Reshaping a minibinder against the UPF0225 protein RINTU1_24620

The target, RINTU1_24620 from Enterobacterales (possibly one domain of it): MSIFCPCGSTLEYNICCEPYITGKKIASEPGILMRSRYSAYVKCNVDYLIISWHPDCHPENFRNTLMQKERKWHGLTVIEESVGSHIDEGFVEFSACFTDKNTAKKITIHERSRFLRVNKCWYYIDGIFK

The starting binder, 90 residues long: GVERILEGLIGKFAPVVNAGMVAAIRDDLADIVRGISRREQRELKRLVKRYIRRYKRLGNSKAIRKTLVLLNITLDVVEDIEELNEAADQ

This is the structural model for those sequences.
Amino acid sequence: MSIFCPCGSTLEYNICCEPYITGKKIASEPGILMRSRYSAYVKCNVDYLIISWHPDCHPENFRNTLMQKERKWHGLTVIEESVGSHIDEGFVEFSACFTDKNTAKKITIHERSRFLRVNKCWYYIDGIFK
Amino acid sequence: GVERILEGLIGKFAPVVNAGMVAAIRDDLADIVRGISRREQRELKRLVKRYIRRYKRLGNSKAIRKTLVLLNITLDVVEDIEELNEAADQ
């Protein structure tokens, strides 16, 4: 039996985020890309995190950092999605929570993330912590 | 010394700190903090606080804000380890 997708959509992973992570589908919106990137963090899929992060941000420099030990994620909440200054710029505001492996404390992160579409593909750029 | 370590972490992570990197950055920072003496941990805590005050006076550019985020993450980790040390001493 498939498990539910980590992104919180209530769909099973194999029909929700997995097709994007495996390259069977291309994200048509920043929100889809953001959800698939969250699922990739949960699944420790570093290759997907690198290819979905804009190359001008030099994500390969952070491969070793991204190869972190598995940790418990407690969910994702998408707060807002908006179009930026043009149709090839988008924003997704979200919060996510994980258990810190060293302290067992639950840590909530809240970011407004920026995405750009280049050659019909959306890429993560950066974000502003809230 | 600890200042060189902190300057290296700022150079490496401040430009790219984002929500997805927080967990991994915390793991790296915890390894570093546990790997130095308790005296050095207290020195690092003081140094991070001094850096936070310095960067707050430099302005509100995006680069300064991202550096402050990283510094606050570092401070949280140092304080978390300090709490664990105190609990173990009890």

The site spans helices, strands and loops of the target. Binder helix 2 and the loop before it lie against nonpolar target residues including F62, F94, F98, I109 and F129, while helix 4 adds further contacts. The site also holds the target's charged R71, D100, K105, E111 and D126.

All structures and outcomes here are computed, and none is confirmed by measurement. Each round edits the best design so far and is compared with it. Residues belong to the binder unless marked as the target's.

Round 1 is N72→R, at a helix 4 position with no lasting target contact. Is this variant at least as good as the starting design?

Prediction: Yes, it roughly matches it. Arginine finds no stable partner either, which probably explains the lack of effect. The starting design stays.

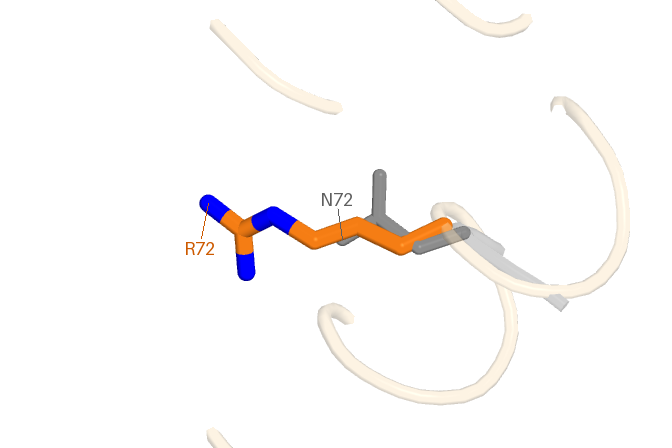
N72→R has no target residue near enough to draw; close-ups show the old side chain in gray, the new in orange and any target residues in blue. These views use one predicted model apiece and draw its polar contacts as dashes; the text counts only contacts that most of the models share.

Round 2 is D80→H in helix 4. The aspartate touches target T103, forms a salt bridge with target K105 and sits near the like-charged target D100. Does the edit improve, impair or maintain binding?

Prediction: It likely impairs it, so D80 stays. Histidine still touches target T103 and hydrogen bonds to the backbone of target N102, but both D80's and E83's salt bridges to target K105 disappear. That charge pairing may be worth more than relief from the nearby acid.

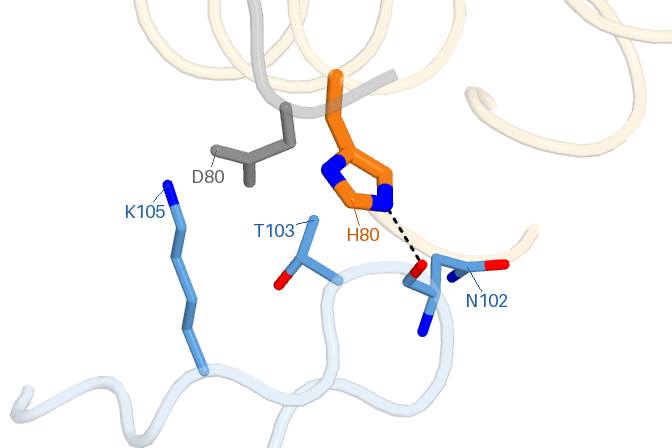
D80→H is shown with target N102, T103 and K105.

Round 3 is V17→I/A30→F. In the loop, V17 rests on target F129; in helix 2, A30 just grazes target N102. Is the binder expected to bind more or less avidly?

Prediction: More avidly, it seems, and both edits carry forward. I17 stays on target F129 and F30 lies against target N102, which loses its hydrogen bond to binder R34. The larger side chains plausibly cover the surface better, though their contributions cannot be separated.

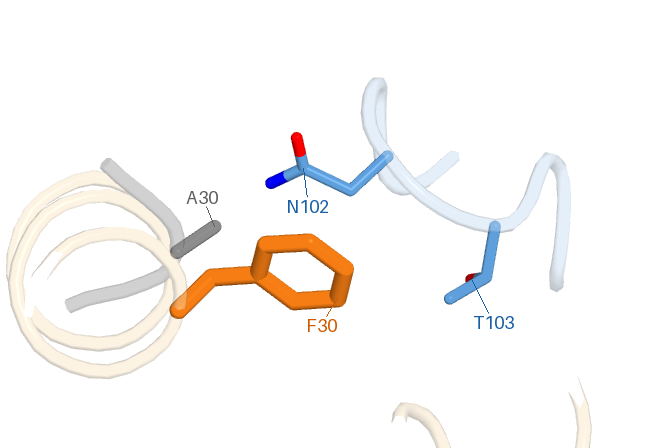
A30→F is shown beside target N102 and T103.

Round 4 is D27→H. This helix 2 aspartate forms salt bridges with target R71 and K101, despite lying near target D100. Does the variant hold its own against the best design so far?

Prediction: No, it falls short and is dropped. Histidine hydrogen bonds to target Q68 and touches target E70, but loses both salt bridges. A mostly neutral ring is probably a poor substitute for an acid beside two positive groups.

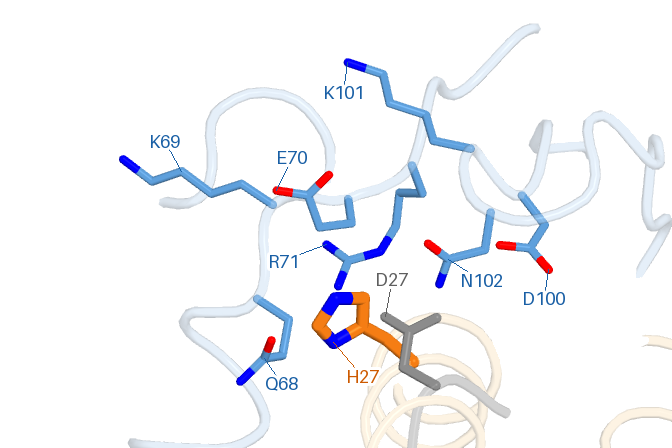
D27→H appears among target residues including Q68, E70, R71 and K101.

Round 5 is A19→D/M21→W, both in helix 2. A19 sits against target F94, I109 and E111, with a backbone hydrogen bond to the last. M21 touches target W53, F62, T65 and L66. Is binding improved, impaired or maintained?

Prediction: Likely impaired, and severely, so neither edit is kept. The variant cannot be placed reliably on the target, leaving its contacts unknown. Burying an acid near target E111 could be costly, as could fitting a rigid ring in place of flexible methionine.

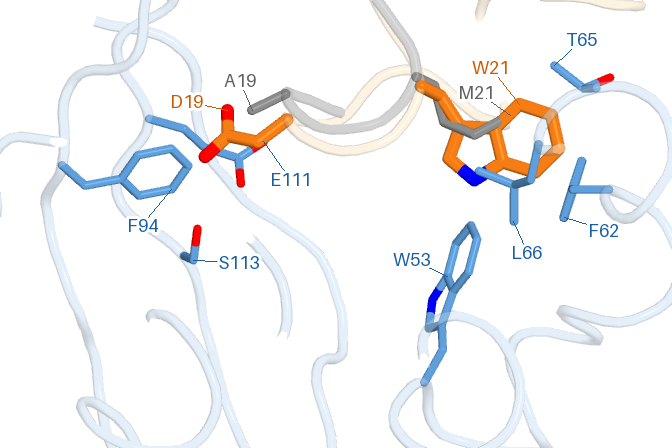
A19→D/M21→W is overlaid on the earlier design's pose, with target residues including W53, F62, F94 and E111.

Round 6 is E83→D, which shortens a helix 4 acid paired with target K105. Is the modelled binding more or less avid afterwards?

Prediction: Apparently neither; binding looks unchanged, and E83 stays. Aspartate has no lasting target contact, which suggests that this salt bridge contributes little by itself.

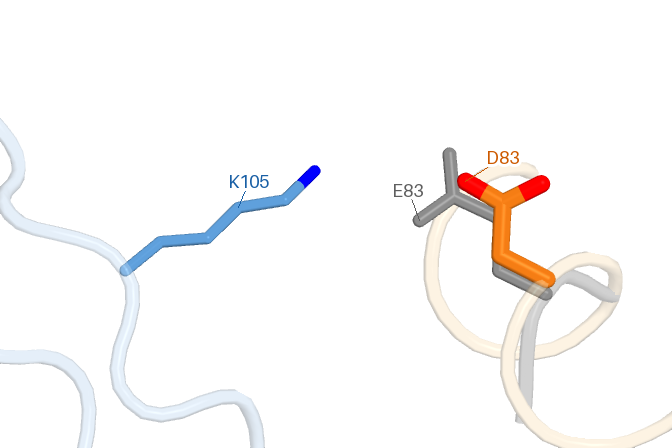
E83→D is shown with target K105.

Round 7 is A23→Q, at a helix 2 alanine nestled against target R71 and F98. Does the variant at least equal the best design so far?

Prediction: No, it does worse, and A23 stays. Glutamine touches the same two residues, so the contacts alone do not explain the loss. The space may suit a small side chain better than a long, polar one.

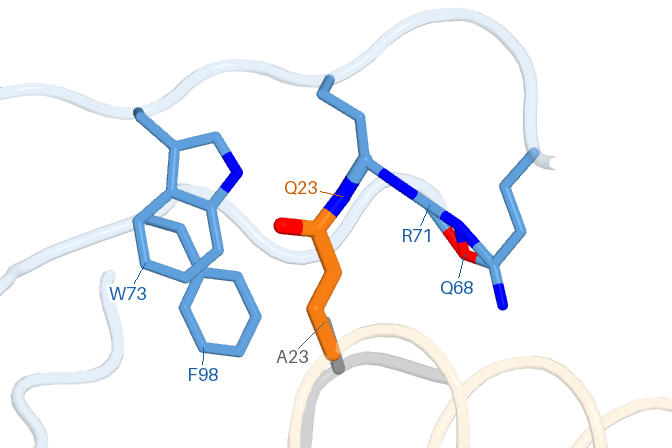
A23→Q is shown among target Q68, R71, W73 and F98.

Round 8 is A19→L/A23→E. The first alanine contacts target F94, I109 and E111, and the second target R71 and F98. Would you estimate that binding improves, worsens or holds?

Prediction: It likely worsens greatly, and both alanines stay. L19 reaches target Y38, Y41 and W73, and E23 gains a salt bridge with target R71. Added contacts need not mean a better fit: larger residues may crowd this close approach of the helix, though neither edit is tested alone.

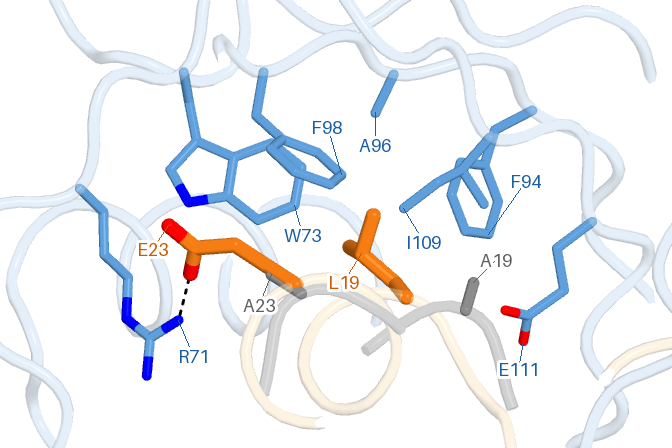
A19→L/A23→E appears with target residues including R71, W73, F94, F98 and E111.

Round 9 is D27→H/K66→L. D27 pairs with target R71 and K101, while K66 in helix 4 only brushes target D126. Should we expect more or less avid binding?

Prediction: Far less avid, it seems, and the pair is dropped. H27 again trades its salt bridges for a hydrogen bond to target Q68, and L66 skims target G127. The loss exceeds that of D27→H alone, suggesting an added cost from K66→L that its faint contacts do not explain.

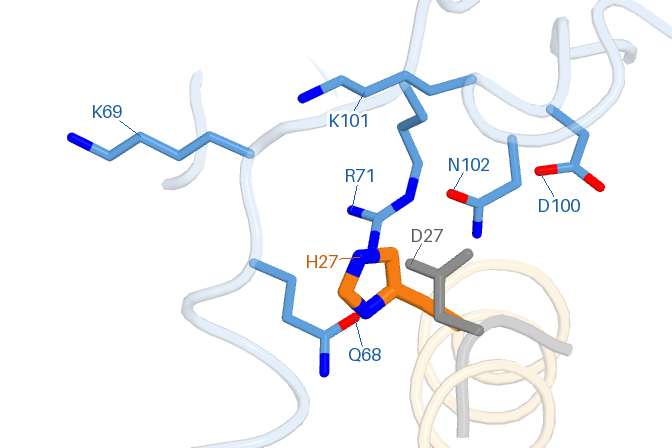
D27→H is shown with target residues including Q68, R71, D100 and K101.

Round 10 is G20→L, at a helix 2 glycine that scarcely meets target Y41. Does this variant clear the bar set by the best design so far?

Prediction: Yes, and surpasses it, so L20 carries forward. Leucine settles against target Y38, Y41, W73, F94 and I109. It probably fills an aromatic pocket that glycine leaves empty, and may also steady the helix. L19 touches the same residues in round 8, so the position from which the pocket is reached may matter.

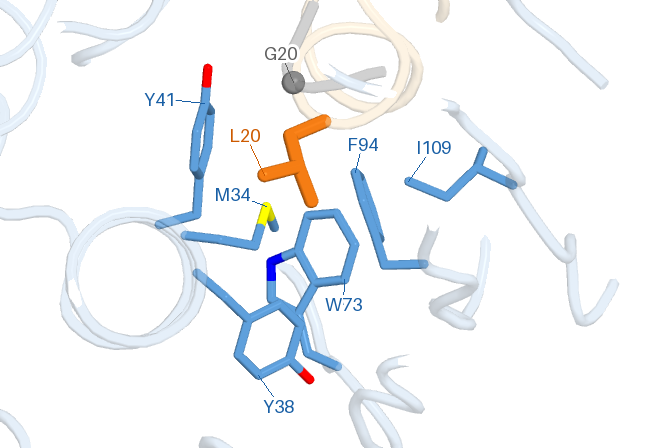
G20→L is shown amid target M34, Y38, Y41, W73, F94 and I109.

Round 11 is R26→A/R34→T, both in helix 2. R26 forms a salt bridge with target D100 and leans on target I107, while R34 hardly reaches target N102. Do the edits improve, impair or maintain binding?

Prediction: They likely impair it sharply, and both arginines stay. A26 only grazes target D100, and T34 has no stable partner. Losing R26's charge pairing and packing is the likelier cause, though this round does not isolate it.

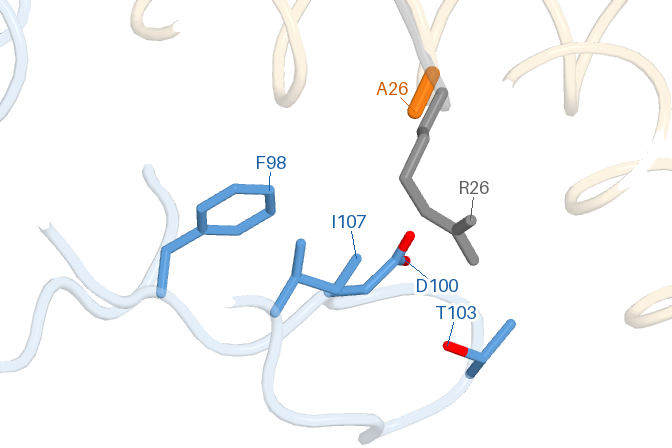
R26→A is shown with target F98, D100, T103 and I107.

Round 12 is F13→Q/D80→I. F13 in helix 1 lightly brushes target T65; D80 touches target T103 and pairs with target K105. Is the binder predicted to hold on more or less avidly?

Prediction: Less avidly, it seems, so neither edit is kept. Q13 remains marginal and I80 still touches target T103, but both salt bridges to target K105 vanish, as in round 2. This fits a preference for an acid at 80, although F13→Q may share the cost.

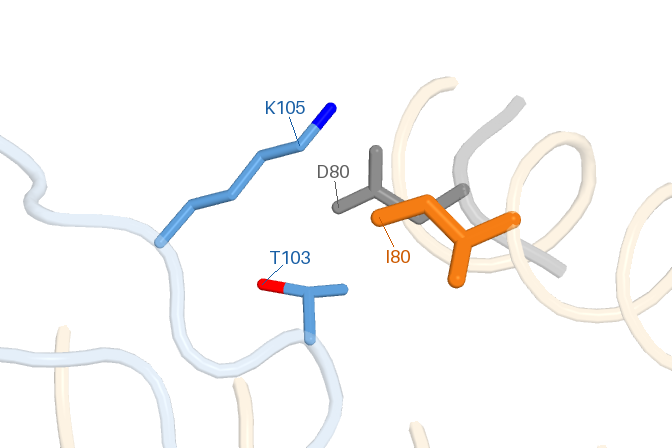
D80→I is shown beside target T103 and K105.

Round 13 is K12→F/V16→N. K12 in helix 1 makes glancing contact with target F62 and T65, and V16 in the loop rests on target W53 and F62. Does the variant measure up to the best design so far?

Prediction: Yes, and exceeds it; both edits carry forward. F12 lies against target F62, while N16 keeps touching that ring and hydrogen bonds to the backbone of target C57. Aromatic packing, the new hydrogen bond or both could account for the gain.

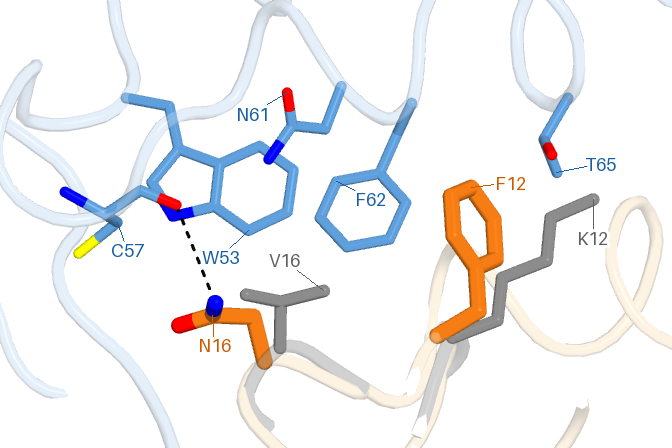
K12→F/V16→N appears with target W53, C57, N61, F62 and T65.

Round 14 is L58→K, at a helix 3 position without a regular target partner. Is binding likely to rise, fall or hold?

Prediction: It likely holds, and L58 stays. Lysine also makes no lasting contact, consistent with a position outside the interface.

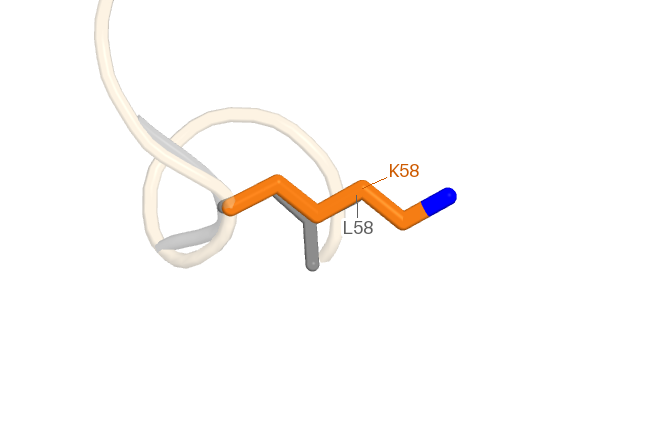
L58→K is shown with no target residue close enough to draw.

Round 15 is V22→W, at a helix 2 valine set against target F98, I109 and F129. After this edit, is computed binding more or less avid?

Prediction: Much less avid, it seems, so V22 stays. Tryptophan meets the same residues, while D27 loses a hydrogen bond to target N102. Valine probably fills this space already, and a bulky ring may push the helix out of place.

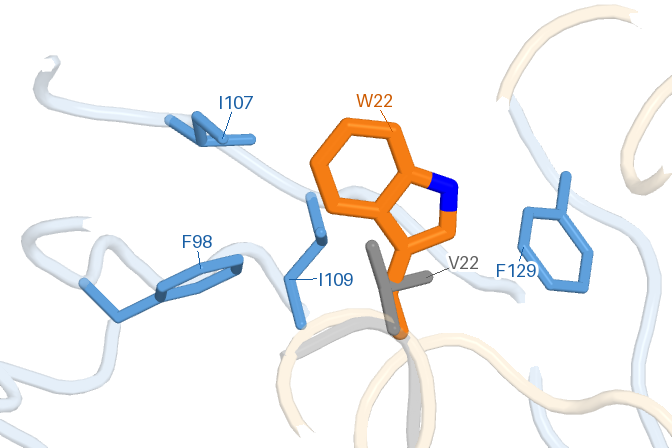
V22→W is shown among target F98, I107, I109 and F129.

Round 16 is R34→K/E83→Y. R34 is just within reach of target N102, and E83 pairs with target K105. Is the variant at least as good as the best design so far?

Prediction: Yes, it about matches it, but does not replace it. Neither new side chain keeps a stable target contact, again suggesting that E83's salt bridge is dispensable.

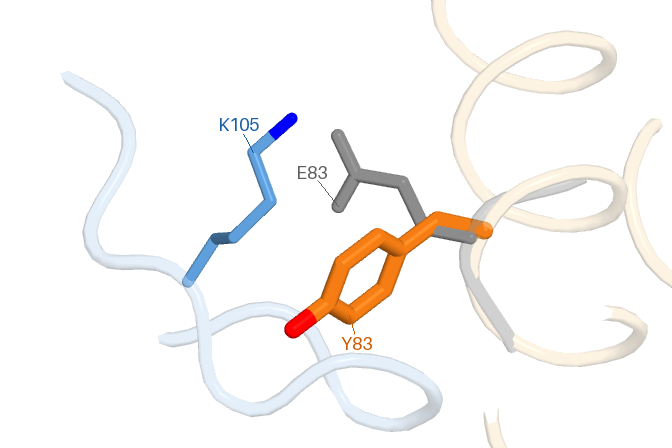
E83→Y is shown beside target K105.

The best design overall carries K12→F/V16→N/V17→I/G20→L/A30→F. It is predicted to bind far better than the start, with a confidently modelled interface.

Its sequence: GVERILEGLIGFFAPNINALMVAAIRDDLFDIVRGISRREQRELKRLVKRYIRRYKRLGNSKAIRKTLVLLNITLDVVEDIEELNEAADQ

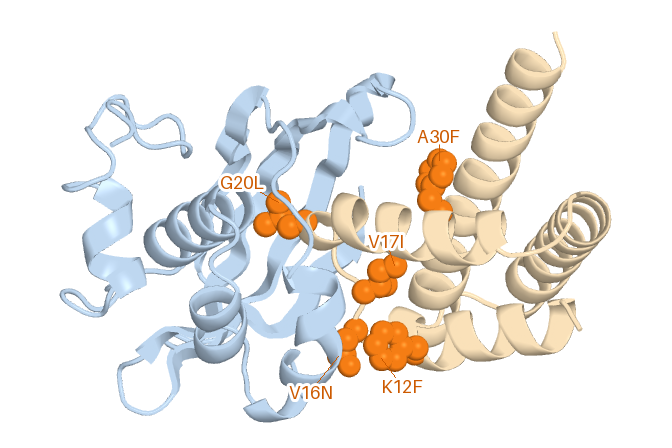
The final complex shows the target in pale blue and the binder in pale orange, with side chains that differ from the start as orange spheres.

The predictions favor a closely fitted nonpolar center on helix 2. Leucine at 20, in the pocket lined by target Y38, Y41, W73, F94 and I109, is the only gain traced to a single edit. Around it, they favor keeping valine at 22 and alanine at 23 and, on the evidence of paired edits, alanine at 19 and methionine at 21.

Beyond that center, they favor complementary charges: an acid at 27 for target R71 and K101, an acid at 80 for target K105, and probably arginine at 26 for target D100. F12 with N16, near target F62 and C57, helps as a pair, as does I17 with F30, against target F129 and N102. Positions 58, 72 and 83 tolerate the edits tried, and 34 tolerates lysine. The changes to avoid are added bulk or charge where helix 2 already fits closely, and loss of the salt bridges at 26, 27 and 80.